# Designing a nanobody against the flagellar chaperone FliS

The target is FliS, a flagellar secretion chaperone from Halanaerobiales: MTNYKASEQYAQTKIQTASGGDLVVMLYQGCIKFMRLAKKSMEEDNIHNTNEYLIRSQDIIMELLTTLDGEKGGEVATNLAALYEYMYRELIQANMKKDPEKIDQVESMMLELLEAWKEAVKQDRKENGRDRLDVMTGGR

The starting binder is a nanobody of 115 residues: QVQLQESGGGLVQAGGSLRLSCAASGSIASANLLTWYRQAPGKQREWVATMTKNGKTSYASSVEGRFTLSRDNAKNTVYLQMNSLKPEDTAVYYCNLMRGLAQYWGQGTQVTVSS

Folding the sequences together gives this model.
Amino acid sequence: MTNYKASEQYAQTKIQTASGGDLVVMLYQGCIKFMRLAKKSMEEDNIHNTNEYLIRSQDIIMELLTTLDGEKGGEVATNLAALYEYMYRELIQANMKKDPEKIDQVESMMLELLEAWKEAVKQDRKENGRDRLDVMTGGR
Amino acid sequence: QVQLQESGGGLVQAGGSLRLSCAASGSIASANLLTWYRQAPGKQREWVATMTKNGKTSYASSVEGRFTLSRDNAKNTVYLQMNSLKPEDTAVYYCNLMRGLAQYWGQGTQVTVSS
Repeated sequence: MTNYKASEQYAQTKIQTASGGDLVVMLYQGCIKFMRLAKKSMEEDNIHNTNEYLIRSQDIIMELLTTLDGEKGGEVATNLAALYEYMYRELIQANMKKDPEKIDQVESMMLELLEAWKEAVKQDRKENGRDRLDVMTGGR
Repeated sequence: QVQLQESGGGLVQAGGSLRLSCAASGSIASANLLTWYRQAPGKQREWVATMTKNGKTSYASSVEGRFTLSRDNAKNTVYLQMNSLKPEDTAVYYCNLMRGLAQYWGQGTQVTVSS
């Protein structure tokens, strides 16, 4: 069994068993990873990879936005949606201008939100299971 | 629970300056994000500026270079210094504190910039 095969099986299993909150954390981590790759690609003057990684980052933000349940999540979901819409627009501008500072700004905000989600997942497992986070993410 | 109270709004001529304050009833040092929004009549709420826990600031392109976000953790107060104000900056400005996934809002303070 090669490391490649074992790593692939682990990733597939993790996705299939992820809760709504765990899925959100994974999406954040993926988005941050692509933003960091985009910045590295900018340093290397690789326009193709810069565009590719920023588009992937934007797609993840759109996924986060479309998974919010405004009815069940209330004001918190509405306010998160506003932040996601801002981040999405800023990454478009970062790509148009090839501006790594705008990527840094979005990344810093996403890191704070990621910390908040990780703590919420930890608290839900400790106290209430997944009900509260599932409500905010449409029952996942 | 954290209560927020904005102050410092008012009427100012174009090109002028205002400093908004947002006093918090509890610690702001642990906040994940400290944000100012604004809402002009008949428009949707607009993001203005955000500060992370580590003090990194981000600004909307419409205010970048003119507005400066800062804080005083000892006084539990967030500030928005607004310079070179334009009539387009006229809005109610809202302070927001995010701790975990919870968000707390102030009541807003009116800023009116006359031409």

Residues are numbered sequentially along each chain, without an antibody numbering scheme. Every structure here is a computed model, and every binding outcome is a prediction drawn from those models.

The site is a helical surface of FliS, running roughly from E75 to E90 and from E101 to A120. It mixes acidic residues such as E112 and E115 with nonpolar ones such as L83, M109 and L113. The nanobody meets it with all three binding loops (CDR1, CDR2 and CDR3) and with the framework residues W47 and W105. Each step makes one swap in the working design, the best so far, and is compared with it.

Step 1. Swapping L to Y at position 33, in CDR1, gives a large predicted loss. The leucine packs against the target's E112 and L113, whereas the tyrosine variant cannot be placed on FliS with confidence. A rigid ring with a polar tip may be a poor fit for this space. L33 stays.

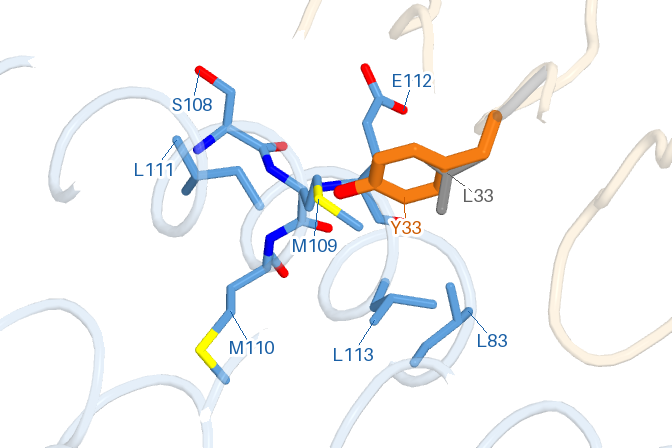
L to Y at position 33, laid onto the earlier pose near the target's M109, E112 and L113, with the old side chain in gray, the new one in orange and target residues in blue. Only one of the repeated predictions is pictured each time, with dashes for its possible hydrogen bonds; a bond that most other predictions lack is treated as absent in the text.

Step 2. With T to N at position 52, in CDR2, the design ranks far worse. Threonine rests against the target's S108 and E112, and asparagine yields no reliable model of the complex. Both are polar, so the likely issue is the loss of threonine's methyl group and compact, branched shape. The working design keeps T52.

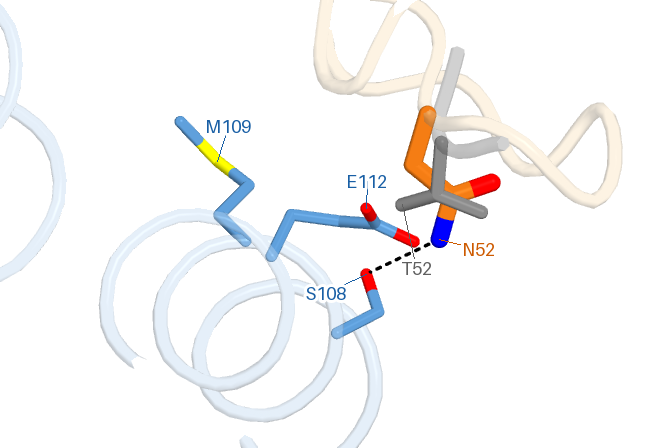
T to N at position 52, beside the target's S108, M109 and E112.

Step 3. Changing N to A at position 32, in CDR1, is predicted to destabilize the complex. The asparagine hydrogen bonds to the target's E112, including its backbone. With alanine the binding mode becomes uncertain, plausibly because a lone methyl group cannot make those bonds and offers little in their place. The swap is dropped.

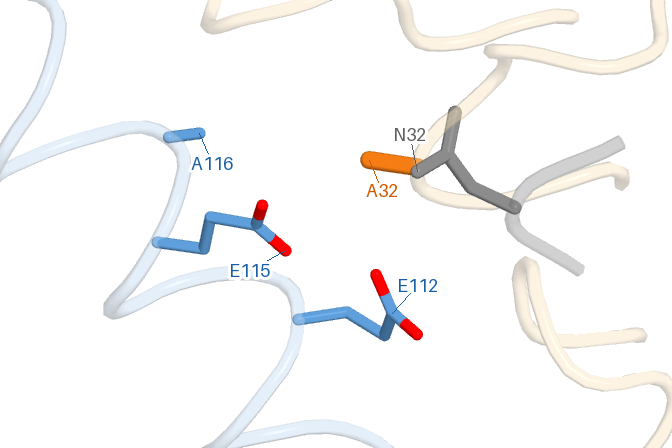
N to A at position 32, with the target's E112, E115 and A116.

Step 4. K to E at position 56, in CDR2, brings a predicted loss. The lysine only grazes the target's D104 and S108, yet the glutamate variant has no dependable placement. Putting a negative charge close to D104 probably introduces repulsion, which can matter even with little direct contact. Lysine remains.

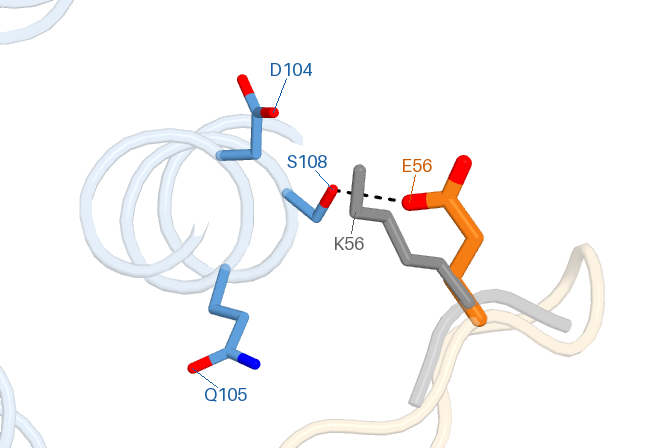
K to E at position 56, near the target's D104, Q105 and S108.

Step 5. K to R at position 56 leaves the ranking about where it was. Arginine goes beyond lysine's light touch to form a salt bridge with the target's E101, while the binder's S58 loses its packing against the target's Q105. The two changes may offset each other. Either positive residue seems acceptable, and K56 is retained.

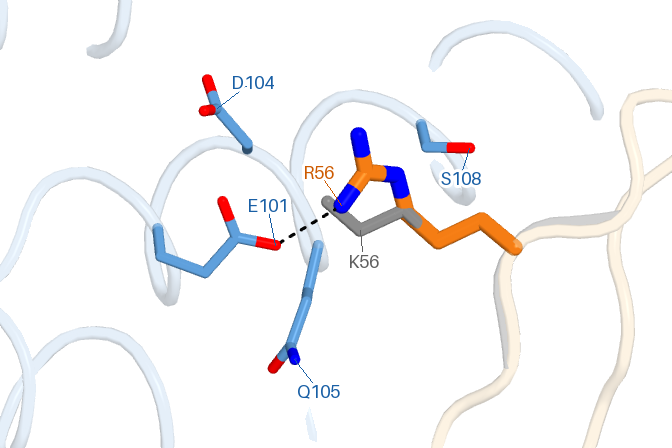
K to R at position 56, with the old binder laid onto the new pose beside the target's E101, D104, Q105 and S108.

Step 6. The swap of T to E at position 50, in CDR2, is predicted to destabilize the complex severely. Threonine packs on the target's M109, and glutamate leaves the pose unresolved. A longer, charged side chain is probably costly to bury against a nonpolar methionine. T50 stays.

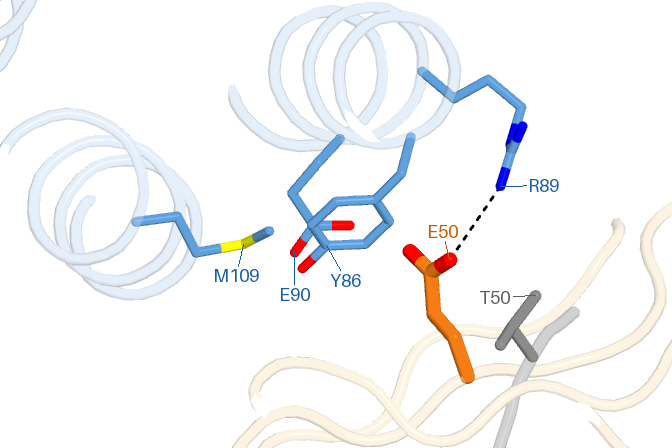
T to E at position 50, among the target's Y86, R89, E90 and M109.

Step 7. The design with L to I at position 101, in CDR3, ranks worse. The leucine lies against the target's A116, W117, A120 and M136, but the isoleucine variant settles into no clear position. These side chains have the same size and similar hydrophobicity, which points to shape: isoleucine branches closer to the backbone. Leucine is kept.

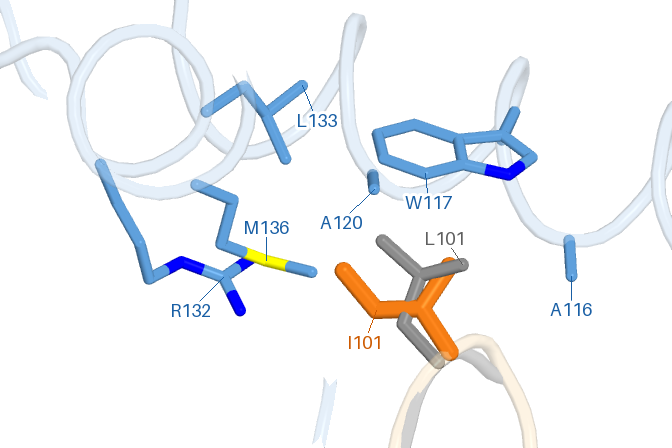
L to I at position 101, near the target's A116, W117, A120 and M136.

Step 8. L to I at position 33 produces a large predicted loss. Leucine's packing on the target's E112 and L113 gives way to a complex that cannot be modelled reliably. Since both tyrosine and isoleucine fare badly, the position appears to need leucine's particular shape. The working design is still the starting one.

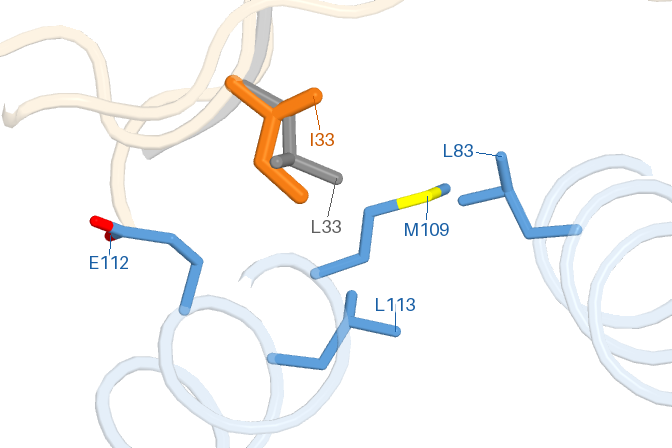
L to I at position 33, laid onto the earlier pose with the target's L83, M109, E112 and L113.

Step 9. N to P at position 54, in CDR2, gives a predicted gain. Both residues merely brush the target's E112, and the differences appear nearby. The binder's T52 gains a hydrogen bond to the target's S108 and packing on M109, and the binder's K56 now leans on the target's Q105 as S58 lets go of it. Proline restricts the backbone, so it may hold the loop in a shape that presents its neighbors well. P54 joins the working design.

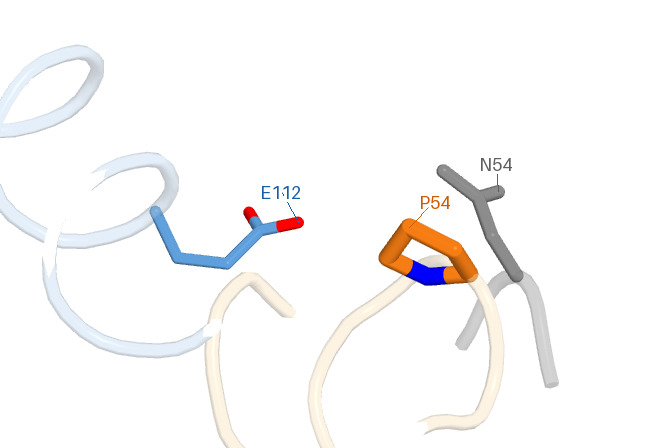
N to P at position 54, next to the target's E112.

Step 10. After L to E at position 101, the design ranks far worse. In the working design this leucine covers the target's A116, W117 and A120; with glutamate, no convincing arrangement emerges. That nonpolar patch presumably offers little to compensate a charge pulled out of water. The swap is discarded.

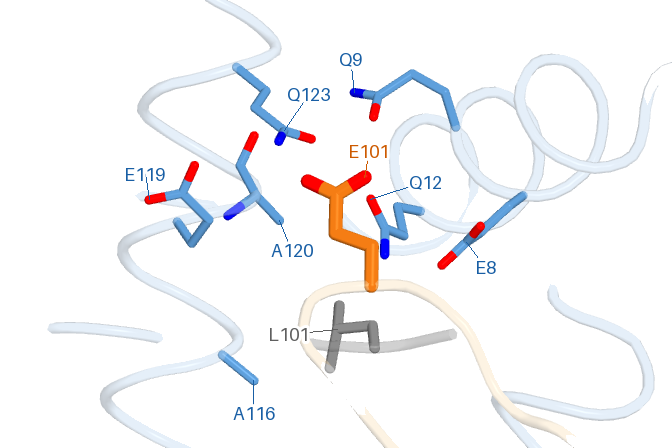
L to E at position 101, laid onto the earlier pose near the target's A116, E119, A120 and Q123.

Step 11. Swapping K to F at position 53, in CDR2, causes a large predicted loss. The lysine forms a salt bridge with the target's E115 and a backbone hydrogen bond to E112. The phenylalanine variant's position on FliS is uncertain. An uncharged ring cannot pair with glutamate, which likely explains the drop. K53 remains.

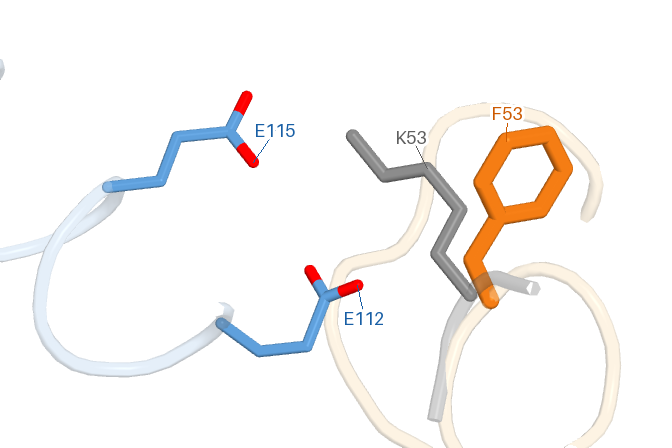
K to F at position 53, laid onto the earlier pose beside the target's E112 and E115.

Step 12. N to V at position 32 makes little predicted difference. The asparagine, by now hydrogen bonded to the target's E112 and E115, is replaced by a valine that packs on A116, E119 and A120. The binder shifts, so that its L33 and K53 lose contacts with the target's E112 and its T52 loses the bond to S108. Valine's new packing seems to cover these costs, something the smaller alanine may be unable to do. N32 is kept.

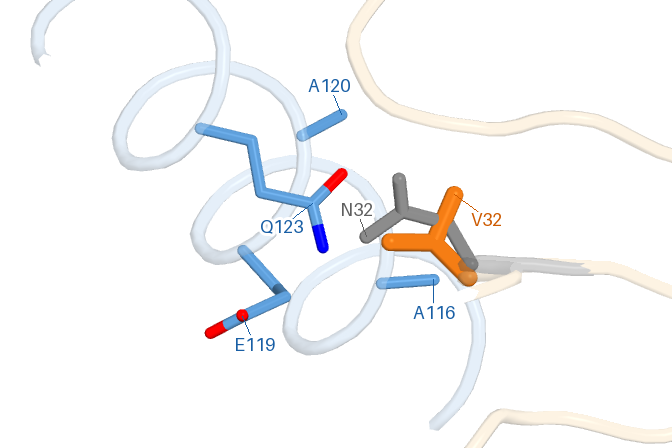
N to V at position 32, with the old binder laid onto the new pose near the target's A116, E119 and A120.

Step 13. L to Y at position 101 is predicted to destabilize the complex greatly. Leucine fits against the target's A116, W117 and A120, while tyrosine gives no trustworthy pose. Alongside the isoleucine and glutamate results, this suggests a patch that is selective about both shape and polarity. The binder keeps L101.

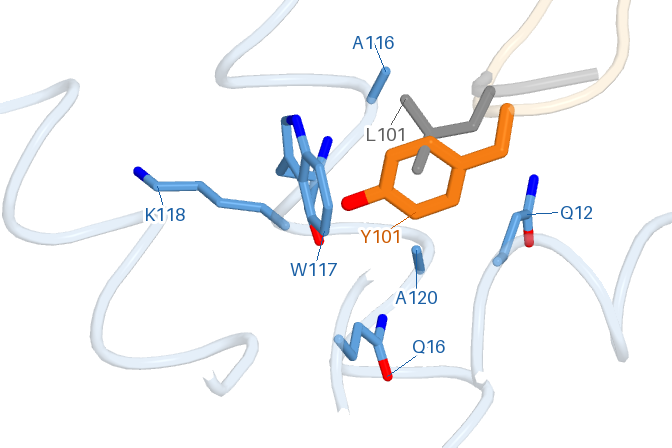
L to Y at position 101, laid onto the earlier pose near the target's A116, W117 and A120.

Step 14. With P to Y at position 54, the design ranks worse. Tyrosine, like proline, makes only glancing contact with the target's E112. The binder's T52, however, loses the contacts with the target's S108 and M109 that arrived with proline, and the binder's N32 loses its bond to E115. This supports the idea that position 54 acts through loop shape. Proline stays.

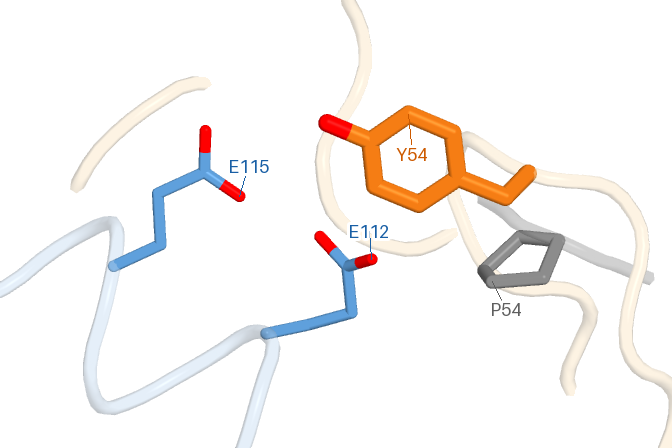
P to Y at position 54, with the target's E112 and E115.

Step 15. K to R at position 53 is predicted to stabilize the complex. Lysine has a salt bridge with the target's E115 and a backbone hydrogen bond to E112, whereas arginine forms salt bridges with both and packs along E112. Its broad, positively charged tip seems well suited to spanning neighboring glutamates, enough to outweigh the loss of the bond between the binder's N32 and E115. R53 is carried forward with P54.

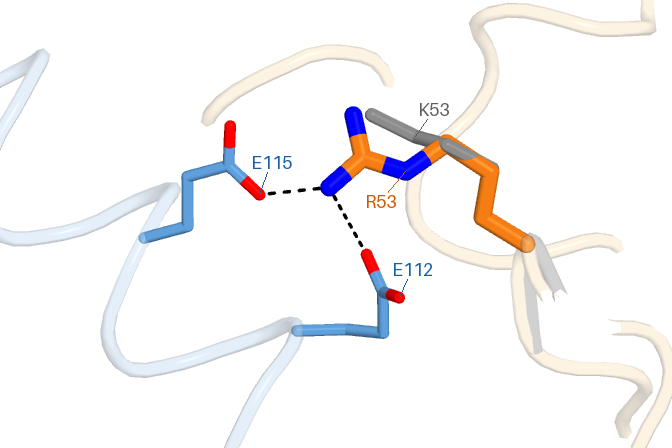
K to R at position 53, beside the target's E112 and E115.

Step 16. Q to F at position 103, in CDR3, delivers a large predicted gain. Glutamine hydrogen bonds to and packs on the target's N79, while phenylalanine packs against V76, N79, L80 and L83. The ring probably helps by covering nonpolar surface that glutamine leaves unused. The whole binder also shifts: its L33 moves from the target's L113 to L83, its S58 regains Q105, and its E64 forms a salt bridge with the target's K102. In exchange, the binder's R45 loses a salt bridge with the target's E75, and W47 comes off L83. F103 is adopted.

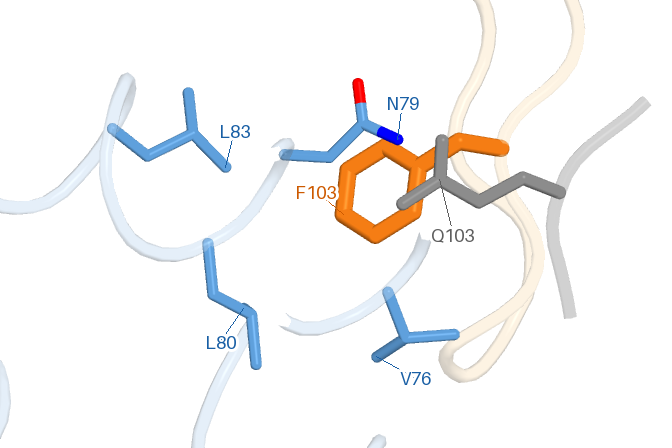
Q to F at position 103, with the target's V76, N79, L80 and L83.

The best design overall combines R53, P54 and F103. It ranks far better than the start and has a confidently predicted interface: QVQLQESGGGLVQAGGSLRLSCAASGSIASANLLTWYRQAPGKQREWVATMTRPGKTSYASSVEGRFTLSRDNAKNTVYLQMNSLKPEDTAVYYCNLMRGLAFYWGQGTQVTVSS

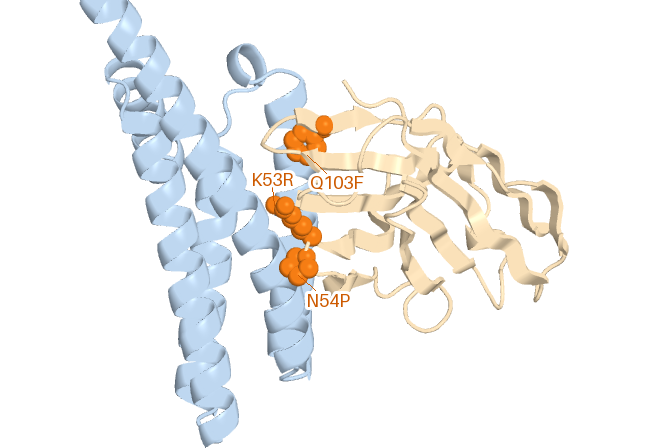
The whole final complex, with the target in pale blue, the binder in pale orange and the side chains that differ from the start as orange spheres.

The predictions favor a binder that covers the nonpolar patches of FliS with well-fitted side chains. Phenylalanine at binder position 103 suits the target's V76, L80 and L83. Leucine is preferred at 33, against the target's L83, M109 and E112, and at 101, against A116, W117 and A120. The binder's T50 and T52 provide compact contacts with the target's M109, and T52 also bonds to S108. Its W47, M98 and W105 contribute packing too, though no swap tests them.

Near the target's acidic residues, the models favor positive charge: lysine or arginine at binder position 56, and arginine at 53, although the salt bridges of R53 do not appear in the final, shifted pose. Proline is preferred at 54, apparently for loop shape, and position 32 accepts either a hydrogen-bonding asparagine or a packing valine. The predictions argue against glutamate at binder positions 50, 56 and 101, aromatic rings at 33, 53, 54 and 101, and alanine at 32. They also warn against swaps that only look conservative: isoleucine at 33 or 101, and asparagine at 52.